Biochemist: The target is endoribonuclease YbeY: MLELDLQLATEAPAPSEAQFREWCALALRQRTADSELTIRLVDEPEGRELNHTWRQKDYATNVLSFPADVPDELLDIPLLGDLVICVEVVEREAKEQGKELEAHWAHLVIHGCLHLLGYDHIDDDEAEEMETLEQTLLAELGHPDPYADDDAQKHSTVTIKDSE

The starting minibinder is: QPSPFVFYMIYRIIRKILQRRERLIRELEELRSSGASPEEIEELERMLRRFLRIARFYFRKLREMLQ

The predicted pose of the binder on its target:
């Protein structure tokens, strides 16, 4: 069971809560444990502020992933963490890359969820595993391969980790 | 100045841990008042002691992060 907290911190049009639930459920379908997740939809000023705070970058990025890193023993329901998604950046990227907006949203939400689950694309083997899973899940939704020879995808997302 | 969302993330975690602590304590009180077996009571007491030990360590870690 997924407990999704969708926070609308912007008035910009965005996918429905049902769409976010579908994309998250798909990315999390291998989990047997109940899970809690927050998705916060932000404007560019808030997106820039958060990206500056955690990555020291002076621009908004498409998705920031914040794994919770709380021992499961301390919670009734495991908390995966938070995704912060800047709506304007997602829309601009879809236009610039010639992608269907819904497909780009689905990809970024699934991508963010996989980061919260501990997937990473720092080395080539991890990147291939994560990207293959993303392609599989998007294909089940009827969406094209987001990595089909598109160099623009290589800059798209960032995970924020609280590592010691 | 930290963003309001940063405080939300941290205080949500703290609130959830405290809610679970309260639930465990309430369950123990119910077992004691219902005349449950000593083994049932001891099992929940062990679980609560483990919970408090792990929670104390985690809250210390959180405090260090907030400095």
């Amino acid at each position: 069971m997924l407990e999704l907290d969708l926070q609308l911190a912007t008035e910009a049009p965005a996918p429905s809560e049902a769409q976010f639930r579908e994309w998250c459920a798909l990315a999390l379908r291998q989990r047997t444990a109940d899970s809690e997740l927050t998705i916060r939809l932000v404007d560019e000023p808030e997106g820039r502020e958060l990206n500056h705070t955690w990555r020291q970058k002076d621009y908004a990025t498409n998705v920031l992933s914040f794994p919770a890193d709380v021992p499961d023993e301390l919670l009734d329901i495991p908390l995966l963490g938070d995704l912060v998604i800047c709506v304007e950046v997602v829309e601009r990227e879809a236009k610039e890359q010639g992608k269907e907006l819904e497909a780009h949203w689905a990809h970024l939400v699934i991508h963010g969820c996989l980061h919260l689950l501990g997937y990473d694309h720092i080395d080539d083997d991890e990147a291939e595993e994560m990207e293959t899973l993303e392609q599989t899940l998007l294909a089940e939704l009827g969406h094209p391969d987001p990595y089909a020879d598109d160099d623009a995808q290589k800059h798209s997302t960032v995970t924020i980790k609280d590592s010691e | 100045q930290p963003s309001p969302f940063v405080f939300y993330m941290i205080y949500r975690i703290i609130r959830k841990i405290l809610q679970r602590r309260e639930r465990l304590i309430r369950e123990l009180e119910e077992l004691r008042s219902s005349g449950a077996s000593p083994e049932e009571i001891e099992e929940l007491e062990r679980m609560l002691r483990r919970f408090l030990r792990i929670a104390r360590f985690y809250f210390r870690k959180l405090r260090e992060m907030l400095q």

Structural biologist: Every structure and change in binding here is predicted, not measured.

Biochemist: The first trial changes binder Arg20 to Asn and Tyr58 to Leu. Would that outcompete the starting design?

Structural biologist: No, it is predicted to lose badly. Arg20, on the first helix, reaches the target's Glu73 to Asp76, pairing with Asp76. Tyr58, on the second, rests against target Val70, Pro71 and Leu74. With both shortened, no reliable binding arrangement emerges.

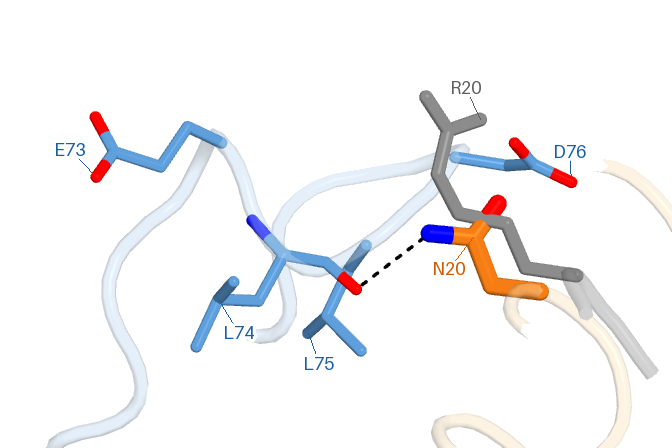
Arg20 to Asn near target Glu73 to Asp76, with the old side chain gray, the new orange and target residues blue. Dashes in these pictures mark polar contacts in a single prediction; the discussion ignores those that don't recur across predictions.

Biochemist: Tell me whether Met9 to Gln with Ile17 to Tyr binds better or worse.

Structural biologist: Far worse, by prediction. On the first helix, Gln9 hydrogen-bonds to target Asp82 but gives up methionine's packing against Phe66, while Tyr17 loses isoleucine's contact with target Leu74. One polar bond probably cannot replace that nonpolar contact.

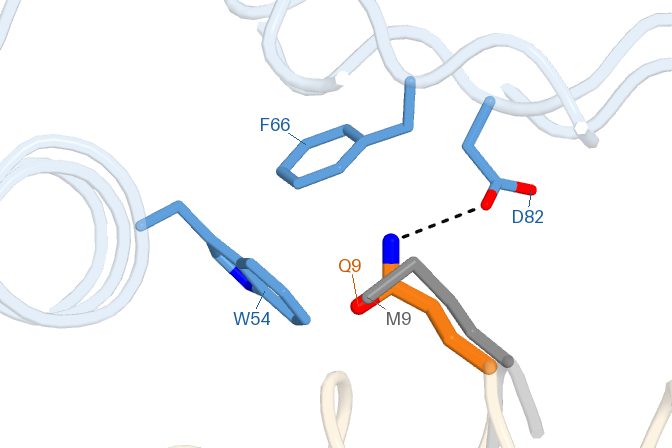
Met9 to Gln near target Phe66 and Asp82.

Biochemist: Is Arg20 to His with Phe51 to Tyr going to bind worse?

Structural biologist: Yes, worse in the model. His20 keeps a hydrogen bond to target Asp76, but no salt bridge. Tyr51, on the second helix, still touches target Leu74, while binder Ile17 and Ile54 each lose a contact.

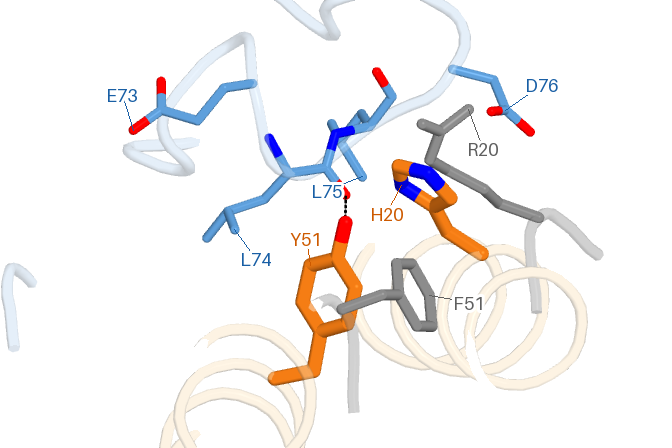
Arg20 to His and Phe51 to Tyr near target Glu73 to Asp76.

Biochemist: Would Arg12 to Gln with Lys16 to Arg outcompete the working design?

Structural biologist: No, it is expected to lose heavily, with no dependable placement. Binder Arg12 normally hydrogen-bonds to target Thr38, lies against Leu79 and pairs with Asp82, while binder Lys16 pairs with target Glu36. Position 16 stays positive, so I suspect the neutral Gln12.

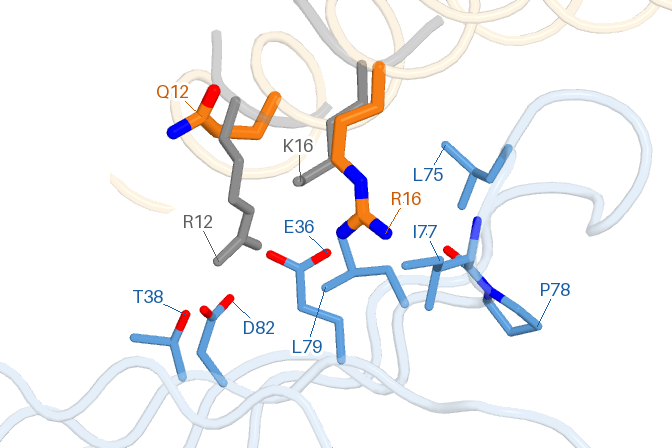
Arg12 to Gln and Lys16 to Arg near target Glu36, Thr38 and Asp82.

Biochemist: Better or worse with Tyr8 to Arg and Phe51 to Asp?

Structural biologist: Much worse, computationally, and its position is uncertain. The mutations remove a tyrosine that hydrogen-bonds to target Asp5 and Gln7, and replace the ring against target Leu74 with a charge. Either could be responsible.

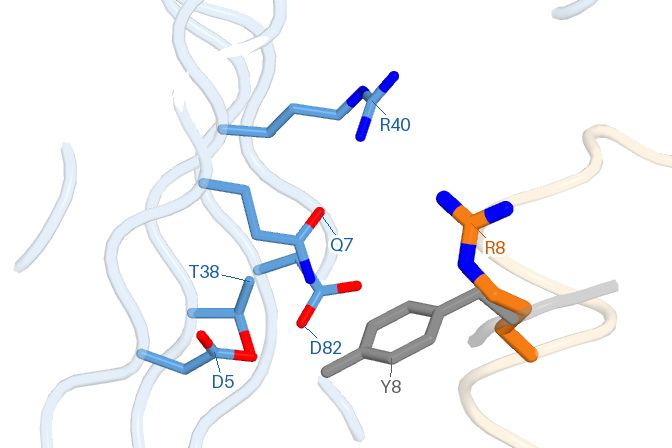
Tyr8 to Arg near target Asp5 and Gln7.

Biochemist: Does Phe5 to Gly with Phe51 to Leu bind worse?

Structural biologist: Yes, far worse as modelled, with no convincing fit. Binder Phe5 covers target Arg40, Asp82 and Val84. Glycine offers no such cover and may loosen the first helix, though Leu51 could also contribute.

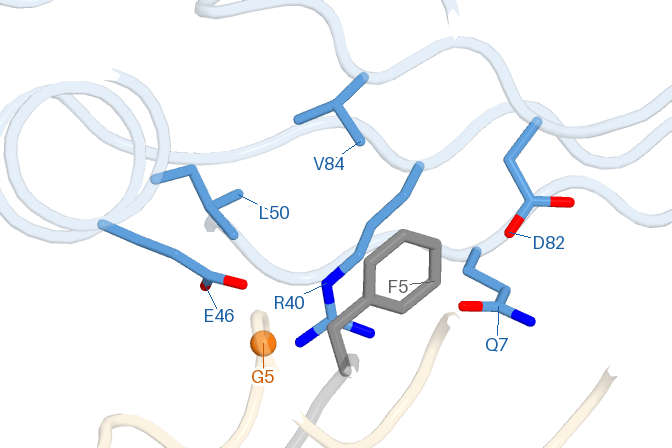
Phe5 to Gly near target Arg40, Asp82 and Val84.

Biochemist: Would Ser3 to Gly with Ile17 to Glu compete better?

Structural biologist: No, a large loss is predicted, without a settled complex. Binder Ser3, in the opening loop, only grazes target Glu49 and Leu50. The likelier problem is Glu17, bringing negative charge toward target Leu74 in an acidic loop.

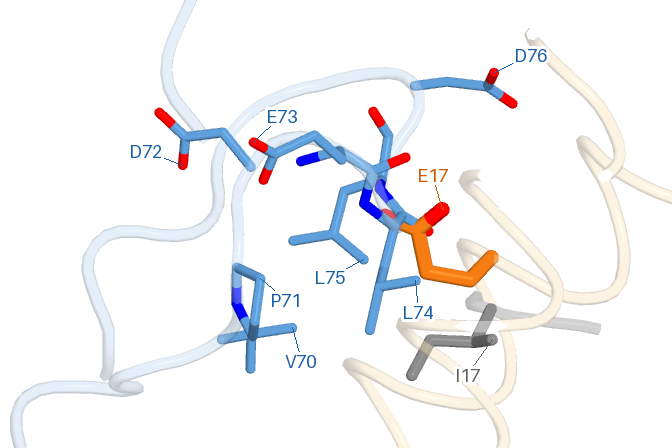
Ile17 to Glu near target Val70 to Asp76.

Biochemist: Tell me how Phe5 to Tyr with Tyr58 to His compares.

Structural biologist: Predicted binding is about equal. Tyr5 still covers target Arg40 and Val84 and adds a hydrogen bond to Asp82. His58 trades its packing for a hydrogen bond to the target's Ala68 backbone. Gains and losses may cancel; the working design stays.

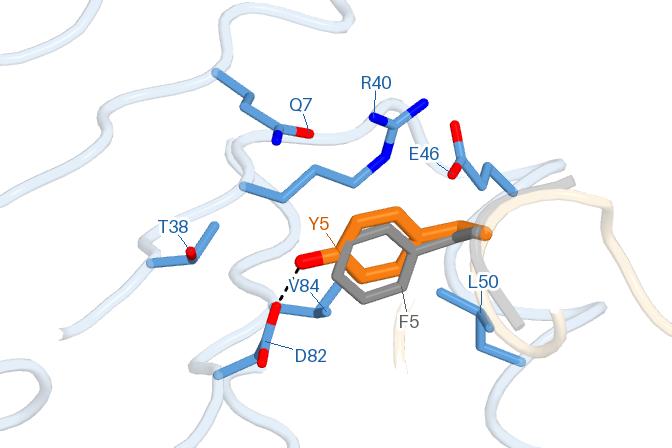
Phe5 to Tyr near target Arg40, Asp82 and Val84.

Biochemist: Is Arg23 to Met with Phe51 to Arg going to bind worse?

Structural biologist: Yes, much worse in the prediction, which cannot place it securely. Met23 cannot keep the first helix's salt bridge from that position to target Asp76, and Arg51 puts a charge beside target Leu74.

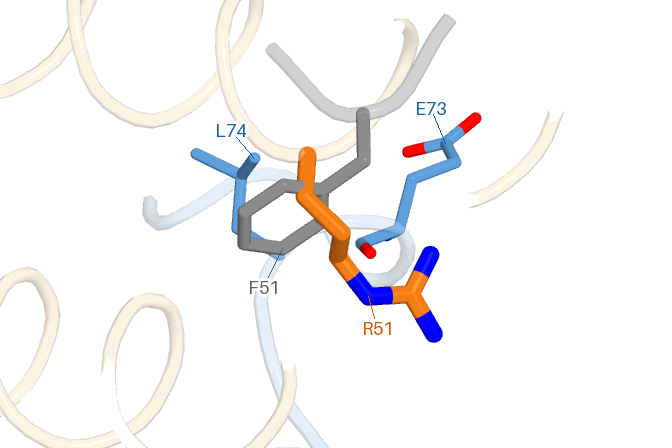
Phe51 to Arg near target Glu73 and Leu74.

Biochemist: Would Arg20 to Gln with Lys61 to Arg win out?

Structural biologist: No, plausibly it would lose. Gln20 hydrogen-bonds to target Asp76 but lacks the salt bridge and Leu74 contact. Arg61, on the second helix, newly touches target Trp54, but binder Ile13 and Tyr58 slip off target Val70.

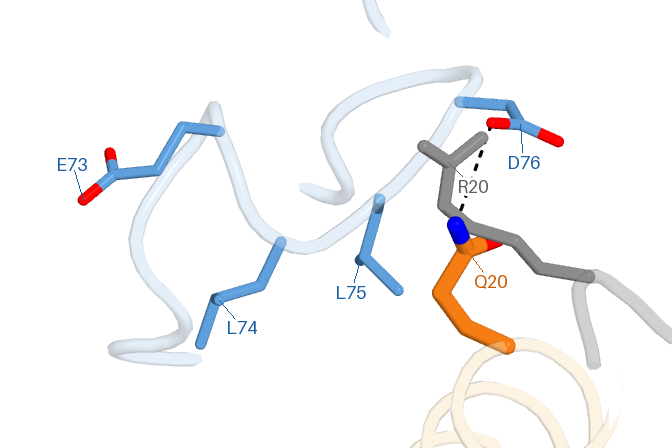
Arg20 to Gln near target Glu73 to Asp76.

Biochemist: Better or worse with Gln1 to Ser and Phe51 to Gln?

Structural biologist: Far better, by prediction, so this becomes the working design. Gln51 still leans on target Leu74 and also hydrogen-bonds to its backbone; a neutral amide may suit that loop by doing both. Ser1 only brushes target Glu49, but binder Ser3 gains a backbone hydrogen bond there, so the credit cannot be separated. Binder Ile13 also moves from target Val70 to Ala68.

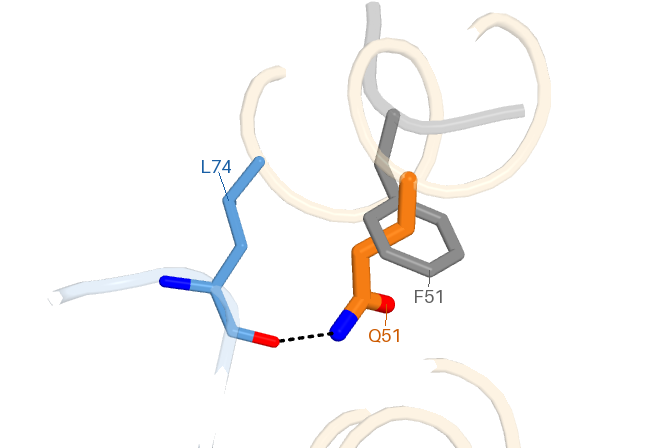
Phe51 to Gln beside target Leu74.

Biochemist: From there, does Arg20 to Gln with Arg50 to Glu bind worse?

Structural biologist: Yes, worse as computed. Both lose salt bridges, position 20 to target Asp76 and position 50, on the second helix, to target Glu73. Binder Arg46 takes over Glu73, but Glu50 may be repelled nearby.

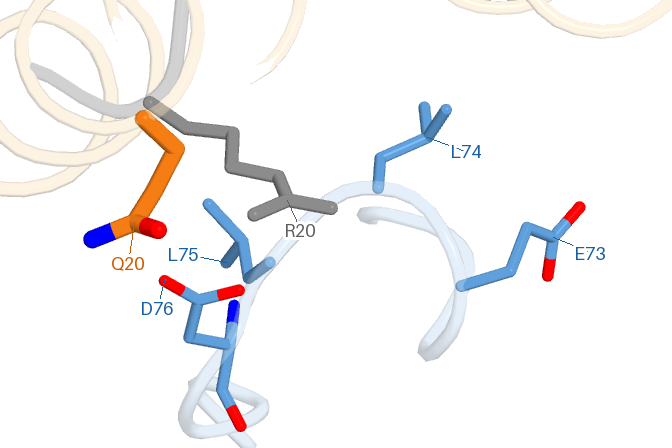
Arg20 to Gln near target Glu73 to Asp76.

Biochemist: Would Arg20 to Gln with Tyr58 to Asn outcompete the working design?

Structural biologist: Plausibly not; they look evenly matched, so neither mutation is kept. Gln20 hydrogen-bonds to the target backbone at Leu74 and Asp76. Asn58 drops the bond tyrosine now makes to target Ala68. Arginine at 20 seems dispensable here.

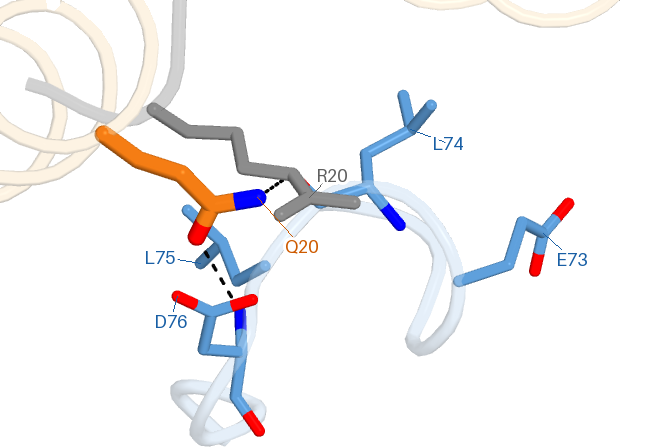
Arg20 to Gln near target Leu74 to Asp76.

Biochemist: Tell me how Arg12 to Glu with Lys16 to Arg fares.

Structural biologist: Predicted binding is far worse. Arg16 keeps the bridge to target Glu36 and adds contact with Leu79, but Glu12 holds nothing steadily. Repulsion from target Asp82 is a likely cause.

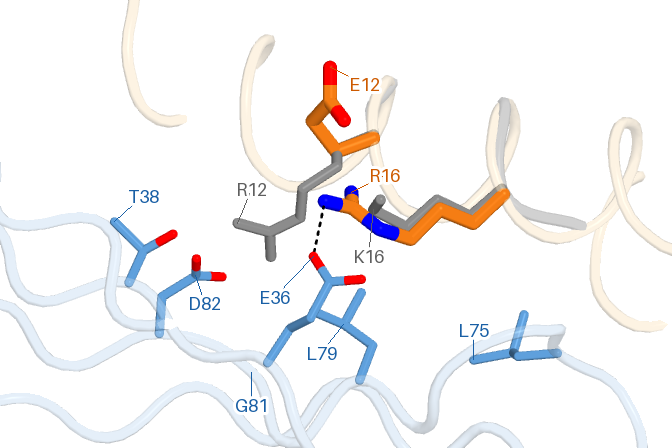
Arg12 to Glu and Lys16 to Arg near target Glu36, Thr38 and Asp82.

Biochemist: Is Arg12 to His with Ile13 to Trp going to bind worse?

Structural biologist: Yes, far worse in the model, with no trustworthy arrangement. Histidine lacks arginine's reach and dependable charge for target Asp82, and tryptophan may crowd target Ala68.

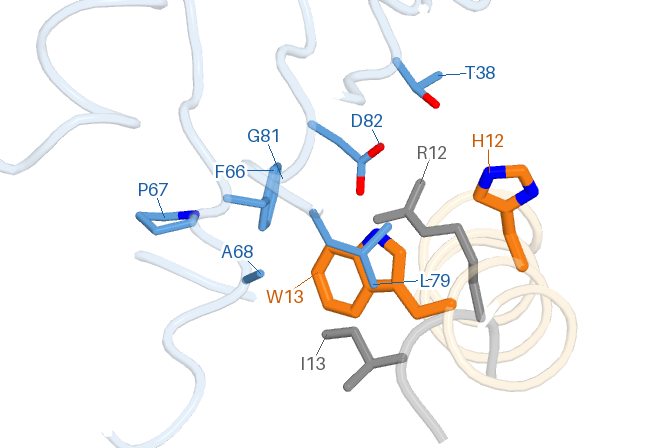
Arg12 to His and Ile13 to Trp near target Ala68 and Asp82.

Biochemist: Would Arg20 to Trp with Arg50 to Leu beat the working design?

Structural biologist: Plausibly not; they look level, and the working design stays. Trp20 covers target Leu74 to Asp76, Leu50 touches target Leu74, and binder Arg46 again picks up target Glu73. Packing may compensate for the lost charge pairs, including binder Arg23's with target Asp76.

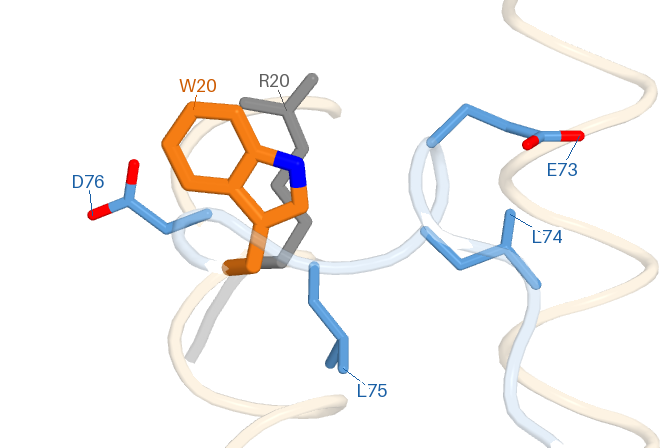
Arg20 to Trp near target Leu74 to Asp76.

Biochemist: Better or worse with Ser1 to Leu and Ile17 to Ala?

Structural biologist: Much worse, by prediction, without a clear binding position. Ser1 hardly meets the target, while Ile17 now rests on target Val70. Alanine may leave a gap, though such small contacts do not fully explain the loss.

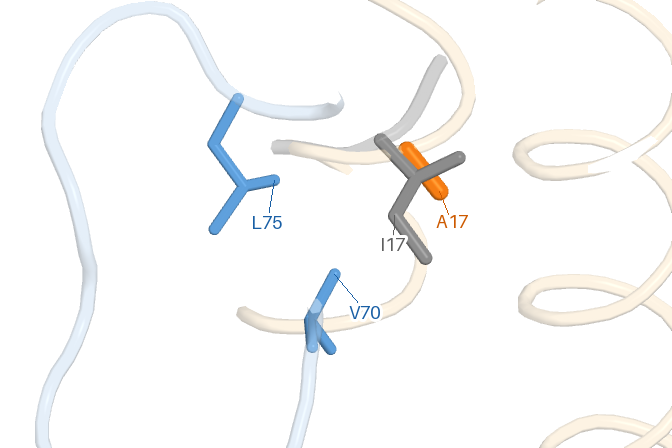
Ile17 to Ala near target Val70 and Leu75.

Biochemist: Does Arg12 to Gln with Ile17 to Ala bind worse?

Structural biologist: Yes, far worse as modelled, again without a reliable fit. The binder gives up both the charge facing target Asp82 and the bulk against target Val70.

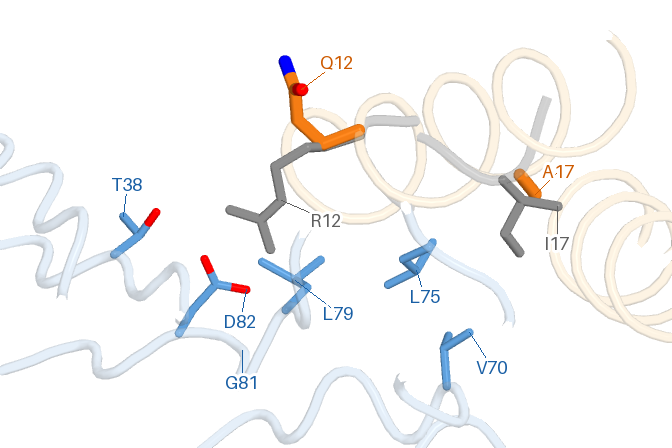
Arg12 to Gln and Ile17 to Ala near target Val70 and Asp82.

Biochemist: Would Arg23 to Lys with Tyr58 to Trp outcompete the working design?

Structural biologist: Yes, plausibly it would, and both are kept. Lys23 preserves the salt bridge to target Asp76 and also packs against it. Trp58 exchanges the bond to target Ala68 for contact with Ile160, near the target's C-terminus. Either may supply the gain.

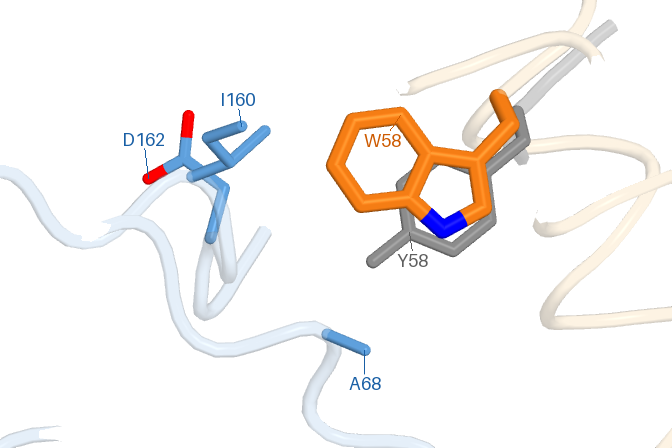
Tyr58 to Trp near target Ala68, Ile160 and Asp162.

Biochemist: Which design is best overall?

Structural biologist: That one, carrying Ser1, Lys23, Gln51 and Trp58, is predicted to bind far better than the start: SPSPFVFYMIYRIIRKILQRREKLIRELEELRSSGASPEEIEELERMLRRQLRIARFWFRKLREMLQ

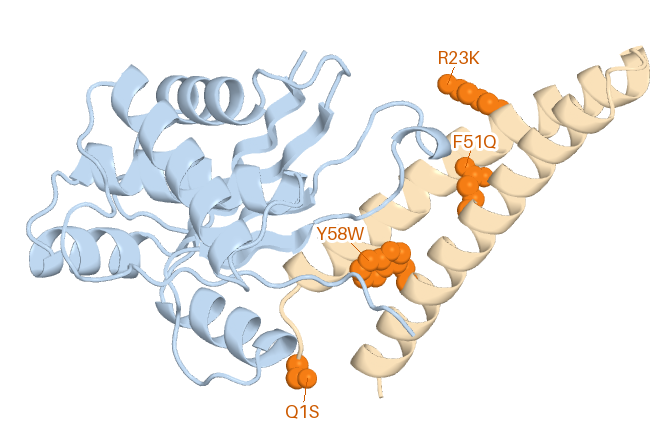
The final complex, with the target pale blue, the binder pale orange and changed side chains as orange spheres.

Biochemist: What does this target want from a binder?

Structural biologist: The predictions favor a first helix with an aromatic ring at 5 over target Arg40 and Val84, Tyr8 bonding to target Asp5, Met9 against target Phe66, and isoleucines at 13 and 17. They favor positive side chains at 12, 16 and 23, facing target Asp82, Glu36 and Asp76. Position 20 can accept glutamine or tryptophan, depending on the accompanying mutation.

On the second helix, they favor Gln51 against target Leu74 and Trp58 against target Ile160, with an arginine available for target Glu73. Mutations always come in pairs here, so individual roles remain inferences. The predictions argue against replacing Arg12 or Ile17, stripping the ring from 5, and placing an acid at 50 or either charge at 51.